User: An isoleucine on a strand of a bacterial long-chain acyl-CoA synthetase sits at the centre of the site this 63-residue minibinder covers. How do the two fit together?

Target: MKLNHYIENAMIYGEGREFNIALVIPDFAALGKWAEKNNLPKDPAELIKRDETKKFLENEILNALKATYGSYEIPRKFIFIDQPFSLENGMLTQTMKLKRRVVFDKYKDQIEKLYAK

Starting binder: SDKEAEEALKVYKKAAPYFSPDAFLLILLAAAAAREGGKKRYKPVFEKDPDGGAFLYLLDVPQ

This is the structural model for those sequences.
Amino acid sequence: MKLNHYIENAMIYGEGREFNIALVIPDFAALGKWAEKNNLPKDPAELIKRDETKKFLENEILNALKATYGSYEIPRKFIFIDQPFSLENGMLTQTMKLKRRVVFDKYKDQIEKLYAK
Amino acid sequence: SDKEAEEALKVYKKAAPYFSPDAFLLILLAAAAAREGGKKRYKPVFEKDPDGGAFLYLLDVPQ
């Protein structure tokens, strides 16, 4: 069984809708090595915008889930983000609670585009 | 520990009605990968806004 070490963290957003959206934080140390081999930018913000990167991460997630839990149909409703949740970037409170409005407002347009279909 | 596992299970049970199985499995995969790597210990957190969406995420817990 192959571990998926390209994924650092995720947040699942749901609102009782037809599907959930996953905001995925890649492991940028591992992803950076992959980017170098593929002549892609190493800067997380630039790297995450490339179609090559998104396709790679989606395939790695699907492969890891299939290897771990068997065949499974997984909707491609991912938003890949370049920032971990931290006090330093303002996404956590001092009590280590997620500032959900900060995170949601940052990615709102991407979230709404996925639901617009 | 058994206590940490029980607390995590309570969070996941509370969250389960709000999320699809595939989204839920993604969170479990991320937690398992971090644990096998020995780098981080994650705690699941479920939150629901009265006027917004439901959220499930992992917080890094100091070792």

Expert: The structures and binding outcomes here are all predictions, with no measured affinities behind them. That isoleucine is the target's Ile12. The binder's second strand pairs with the backbone of Ile12 and Gly14, its second helix covers a neighbouring hydrophobic patch, and acidic residues on its first strand meet target Arg100.

User: What happens with binder glycine 37 to serine and aspartate 49 to glutamate?

Expert: This candidate is predicted to bind better and becomes the current lead. Position 37, in the second helix, has no stable target contact either way. On the first strand, Glu49 keeps the salt bridge to target Arg100. Its longer reach may help, but neither substitution can be credited from this pair.

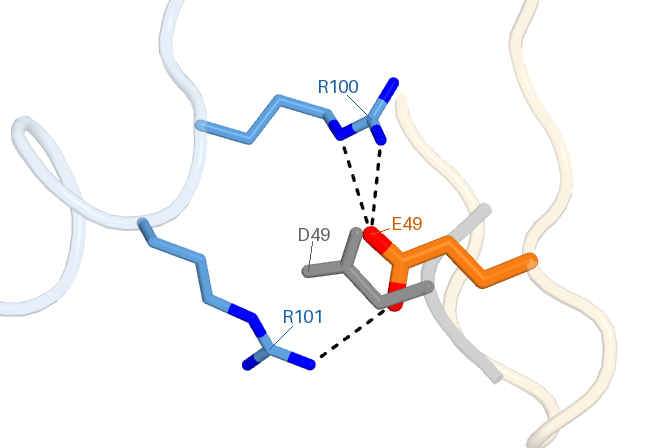
Aspartate 49 to glutamate, with the old side chain gray, the new one orange, and target Arg100 and Arg101 blue. Dashes in these pictures mark polar contacts in a single prediction; a bond that most other predictions lack is treated as absent in the text.

User: What about phenylalanine 19 to tyrosine with glycine 52 to arginine?

Expert: The model makes binding far less likely, so the lead stays. Loop residue Phe19 lay against target Ile12 and Asn20, while Gly52 on the second strand grazed target Glu15. The candidate cannot be placed reliably, leaving the cause unclear.

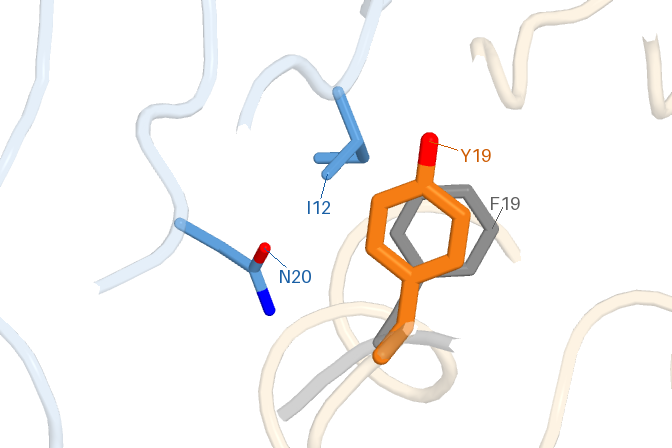
Phenylalanine 19 to tyrosine, beside target Ile12 and Asn20.

User: And aspartate 22 to alanine with leucine 59 to glutamine?

Expert: It is predicted to bind far better, and both substitutions carry forward. Helix position 22 still touches target Pro75, now without a charge. On the second strand, Gln59 replaces packing against target Met96 with a hydrogen bond to its backbone. Either that bond or removing a carboxylate from nonpolar surroundings could explain the gain.

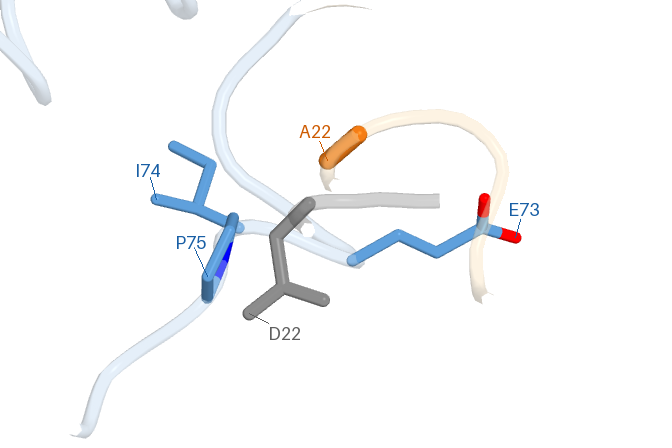
Aspartate 22 to alanine, near target Glu73, Ile74 and Pro75.

User: How does aspartate 60 to threonine fare?

Expert: Predicted binding is about the same, and the lead is kept. Both side chains only brush target Met96 from the second strand. A salt bridge from binder Glu47 to target Lys97 disappears at no evident cost.

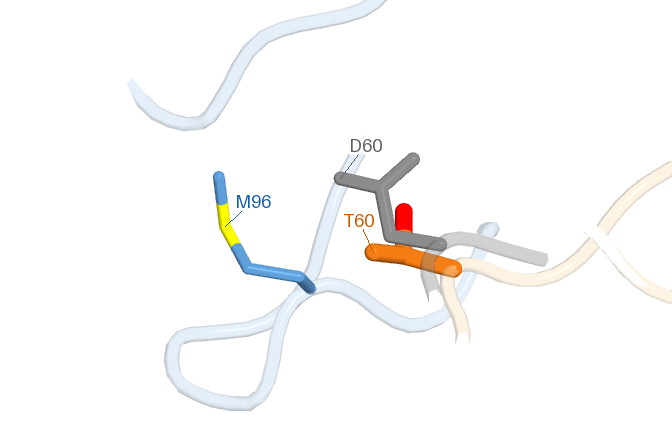
Aspartate 60 to threonine, beside target Met96.

User: Leucine 29 to glutamine with tyrosine 57 to isoleucine?

Expert: That pair is far less likely to bind, by the model, and is dropped. Leu29 on the helix contacted target Met1, Leu3 and Ala64; Tyr57 on the strand covered target Met11 and Leu98. No dependable complex emerges. Making one hydrophobic contact polar and shrinking another could each be costly.

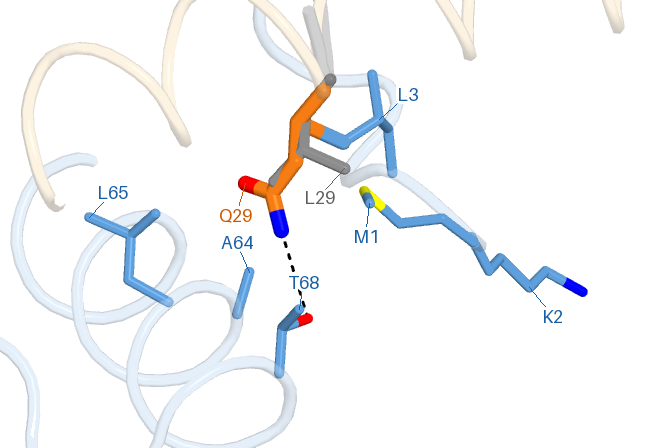
Leucine 29 to glutamine, among target Met1, Leu3 and Ala64.

User: What of phenylalanine 19 to valine with leucine 56 to tyrosine?

Expert: This one is predicted to bind worse, so neither is kept. Phe19 reached target Ile12, Tyr13, Gly14 and Asn20, whereas valine reaches only Ile12. Tyr56 preserves the strand's backbone bond to Ile12 and adds packing there. The smaller loop residue or the bulkier strand residue might be responsible.

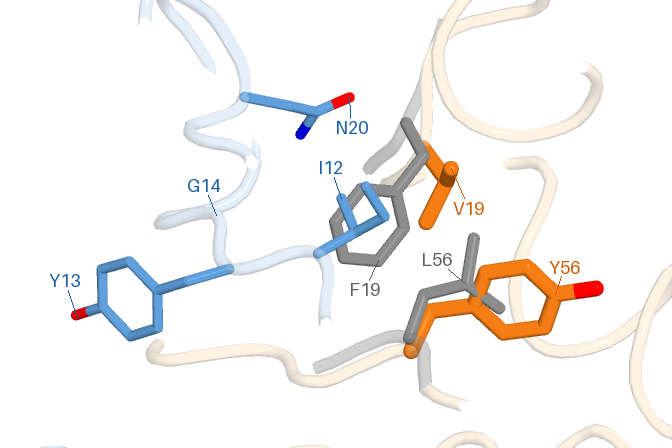
Phenylalanine 19 to valine and leucine 56 to tyrosine, around target Ile12, Tyr13, Gly14 and Asn20.

User: And glycine 53 to glutamate?

Expert: Predicted binding is far worse, and glycine stays. Gly53 skimmed target Tyr13 and Gly14; glutamate skims Tyr13 and Glu15. Binder Ala54 loses its backbone bond to Gly14, and binder Tyr18 and Phe19 lose contacts with target Asn20. A long acidic side chain near Glu15 probably disturbs both strand pairing and the loop.

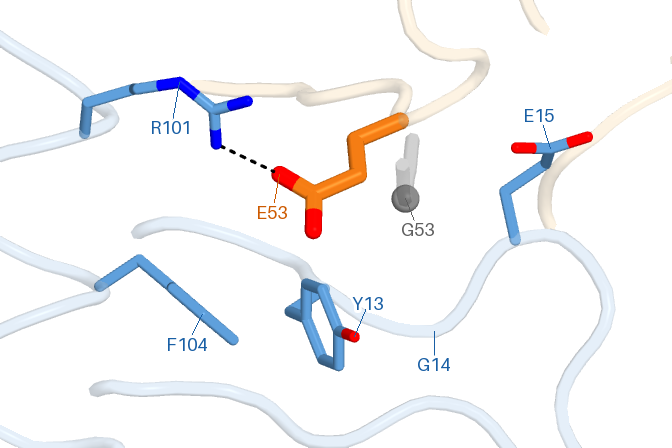
Glycine 53 to glutamate, near target Tyr13, Gly14 and Glu15.

User: What does alanine 32 to lysine do?

Expert: The model sees little difference, so the lead stands. Neither residue makes a lasting target contact from this helix position, although binder Leu29 loses touch with target Met1.

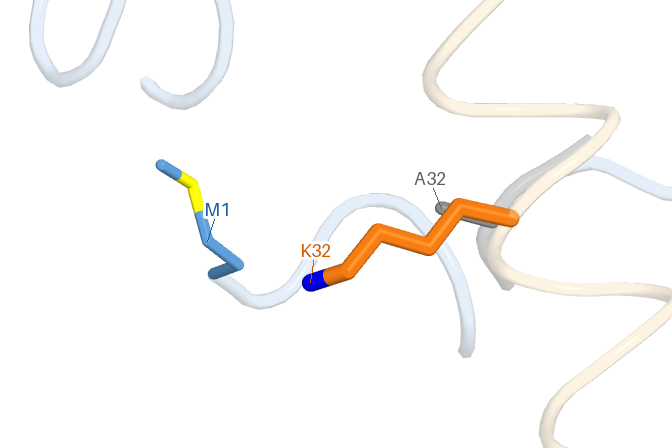
Alanine 32 to lysine, with target Met1.

User: Proline 21 to tryptophan with alanine 23 to isoleucine?

Expert: The candidate is predicted to bind far worse and is set aside. Early in the second helix, Pro21 rested on target Tyr69, and Ala23 on target Ile12 and Asn20. Larger side chains may crowd this area, but there is no trustworthy bound arrangement to confirm it.

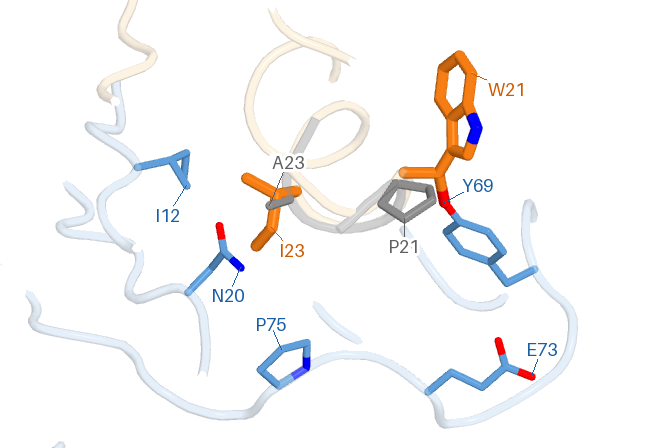
Proline 21 to tryptophan and alanine 23 to isoleucine, with target Ile12, Asn20 and Tyr69.

User: How about tyrosine 18 to glutamine with leucine 26 to methionine?

Expert: By the model, it is much less likely to bind, and the lead is unchanged. Loop position 18 trades a backbone hydrogen bond to target Asn20 for contact with Glu15. Helix position 26 shifts from target Ile12 to target Ala22, Val24, Ile61 and Phe78. Meanwhile binder Ala54 and Gln59 lose their bonds to the target backbone, suggesting that the new packing comes at the strand's expense.

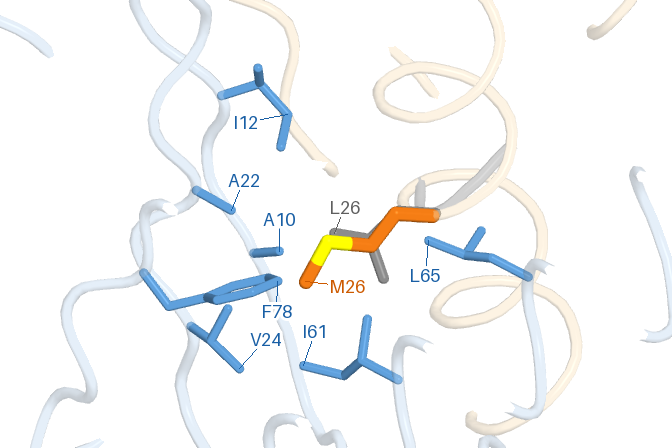
Leucine 26 to methionine, among target Ile12, Ala22, Val24, Ile61 and Phe78.

User: And alanine 30 to valine?

Expert: Valine is predicted to bind better and joins the current lead. Alanine hardly reached target Leu3 and Ile7 from the helix; valine sits against both, and against Asn9. Its two extra methyl groups appear to fill spare room at the interface.

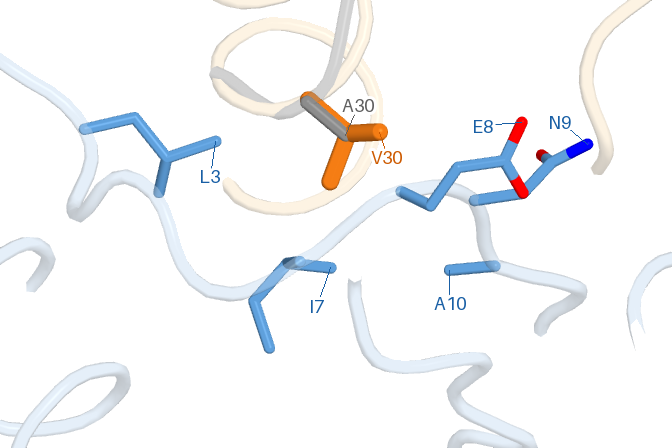
Alanine 30 to valine, beside target Leu3, Ile7 and Asn9.

User: What about alanine 33 to isoleucine with glutamate 49 to tryptophan?

Expert: Modelled binding gets worse, and both are left behind. Helix position 33 keeps target Leu3 and adds His5. Trp49 lies against target Arg100, Arg101 and Phe104 but gives up glutamate's salt bridges to both arginines. Losing that charge pairing is a plausible cause, though Ile33 may contribute.

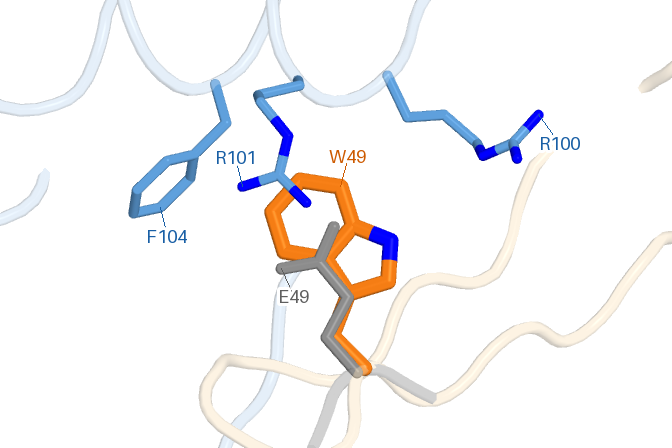
Glutamate 49 to tryptophan, with target Arg100, Arg101 and Phe104.

User: Leucine 56 to phenylalanine?

Expert: It is less likely to bind, by the model, so leucine remains. The backbone bond to target Ile12 survives, but side-chain packing on it is lost. Binder Leu26 and Val30 also part from target Ile61 and Ile7, respectively, as though the ring nudges the helix.

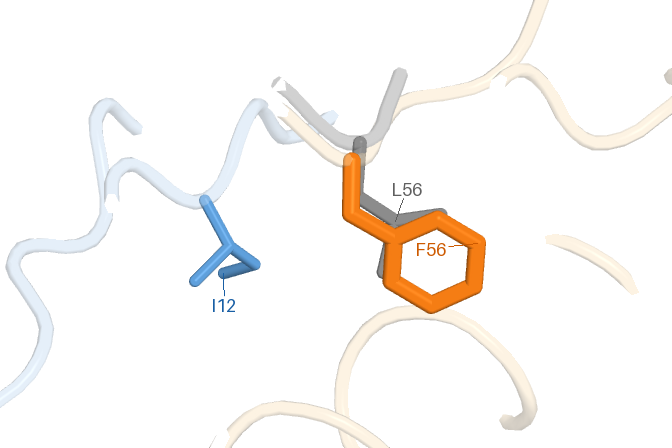
Leucine 56 to phenylalanine, beside target Ile12.

User: How does phenylalanine 55 to tyrosine compare?

Expert: It is predicted to bind about equally well and is not adopted. Either ring on this strand contacts target Met11, Tyr13, Arg100 and Phe104, so the hydroxyl seems to add little.

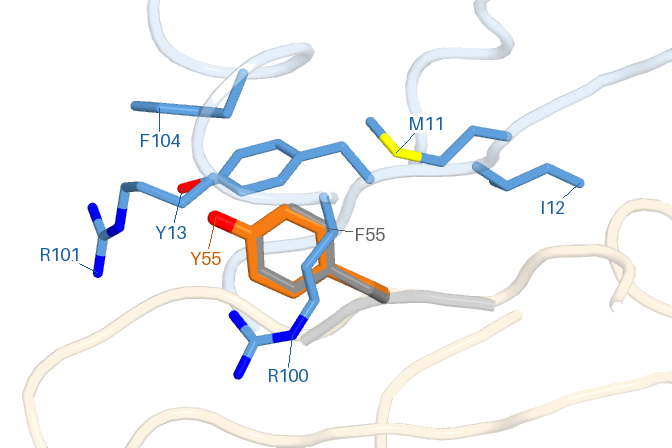
Phenylalanine 55 to tyrosine, among target Met11, Tyr13, Arg100 and Phe104.

User: And phenylalanine 19 to isoleucine?

Expert: This candidate is more likely to bind, by the model, and becomes the current lead. Isoleucine keeps target Ile12 while giving up Tyr13 and Asn20. Nearby, binder Ser20 gains a hydrogen bond to Asn20, and binder Ala23 regains Ile12. Isoleucine may let the loop settle while supplying enough hydrophobic bulk. Valine also restored the Ser20 bond, but it is smaller and came paired with Tyr56.

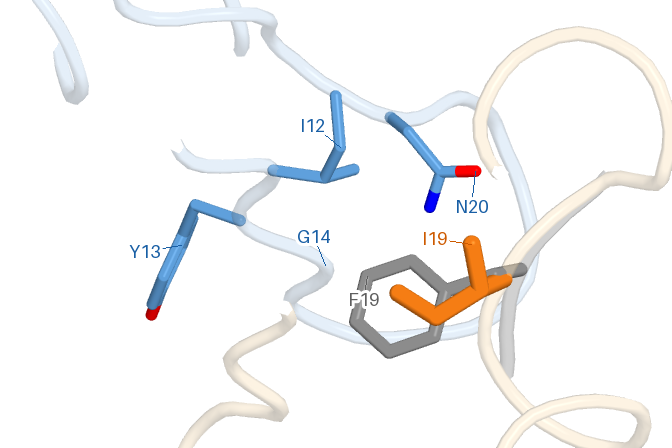
Phenylalanine 19 to isoleucine, near target Ile12, Tyr13 and Asn20.

User: Alanine 22 to isoleucine with alanine 23 to serine?

Expert: The prediction hardly moves, and the lead holds. Ile22 turns glancing contacts into packing against target Leu65, Tyr69, Ile74 and Pro75. Ser23 keeps alanine's contacts and adds a hydrogen bond to target Asn20. Binder Pro21 loses Tyr69, perhaps offsetting those additions.

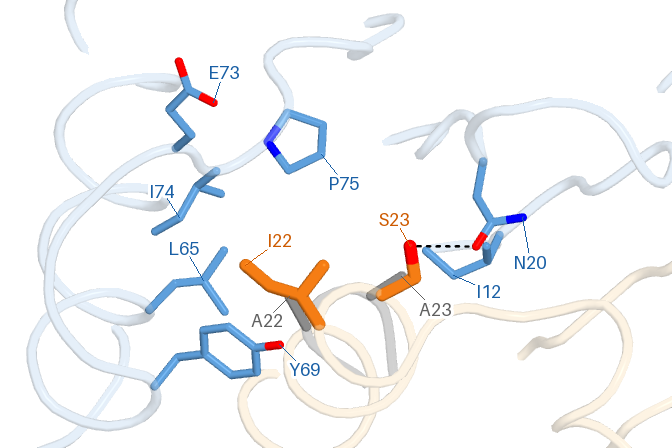
Alanine 22 to isoleucine and alanine 23 to serine, with target Ile12, Asn20, Leu65, Tyr69 and Pro75.

User: What of isoleucine 27 to valine with glycine 53 to serine?

Expert: Binding is expected to be similar, so neither carries forward. On the helix, Val27 keeps target Ile12 but loses Ala10. Ser53 rests on target Tyr13 and, unlike glutamate, leaves the neighbouring strand bond intact.

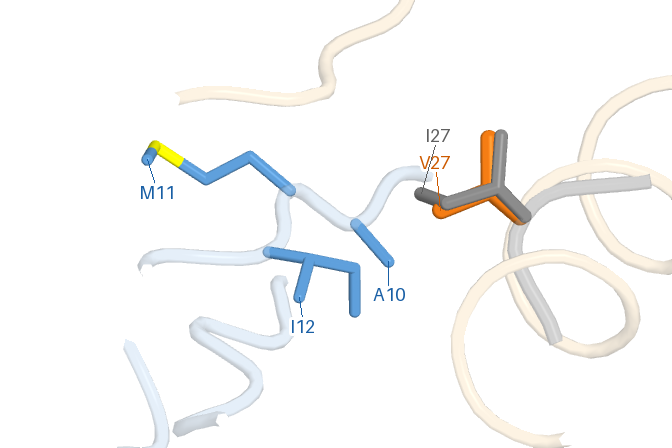
Isoleucine 27 to valine, beside target Ala10, Met11 and Ile12.

User: And glutamate 49 to aspartate?

Expert: The model rates it about level, and glutamate stays. Aspartate loses some packing on target Arg101 but still forms salt bridges with both Arg100 and Arg101. Charge therefore seems to matter more here than length.

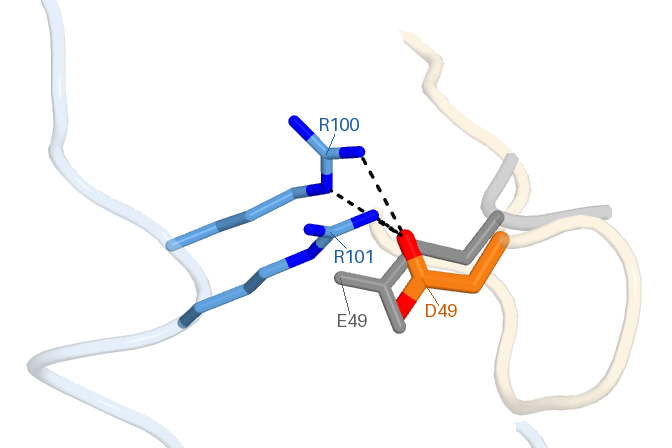
Glutamate 49 to aspartate, with target Arg100 and Arg101.

User: Which candidate ranks highest, and what does this target want?

Expert: The best carries Ile19, Ala22, Val30, Ser37, Glu49 and Gln59, and is predicted to bind far better than the start, with a confidently modelled interface.

Its sequence: SDKEAEEALKVYKKAAPYISPAAFLLILLVAAAARESGKKRYKPVFEKEPDGGAFLYLQDVPQ

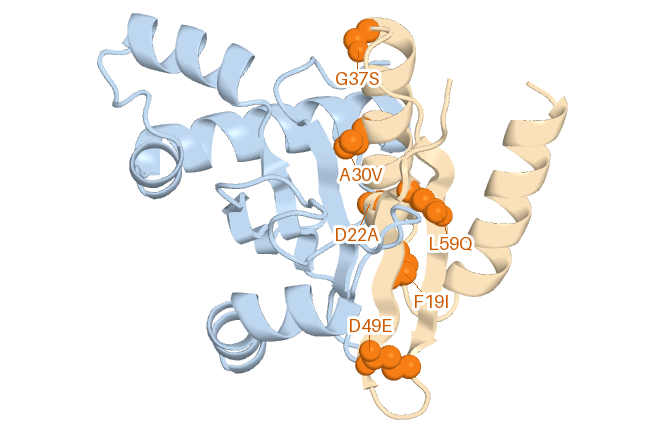
The whole complex, with the target pale blue, the binder pale orange, and side chains that differ from the start as orange spheres.

The predictions favor a binder strand paired through Ala54 and Leu56 to target Gly14 and Ile12, with aromatic residues at binder positions 55 and 57 over target Met11. They favor aliphatic side chains at binder positions 19 and 56 against Ile12, valine at 30 against target Ile7, and an acid of either length at 49 facing the target's arginines. An uncharged residue at binder position 22 and glutamine at 59 are favored together.

In the binder, the predictions argue against glutamate at 53 and an aromatic ring at 56. Paired substitutions also suggest, less certainly, keeping 21 and 23 small and retaining leucine at 26 and 29. Added contacts alone do not ensure better predicted binding, particularly when strand pairing or the salt bridges at 49 are lost.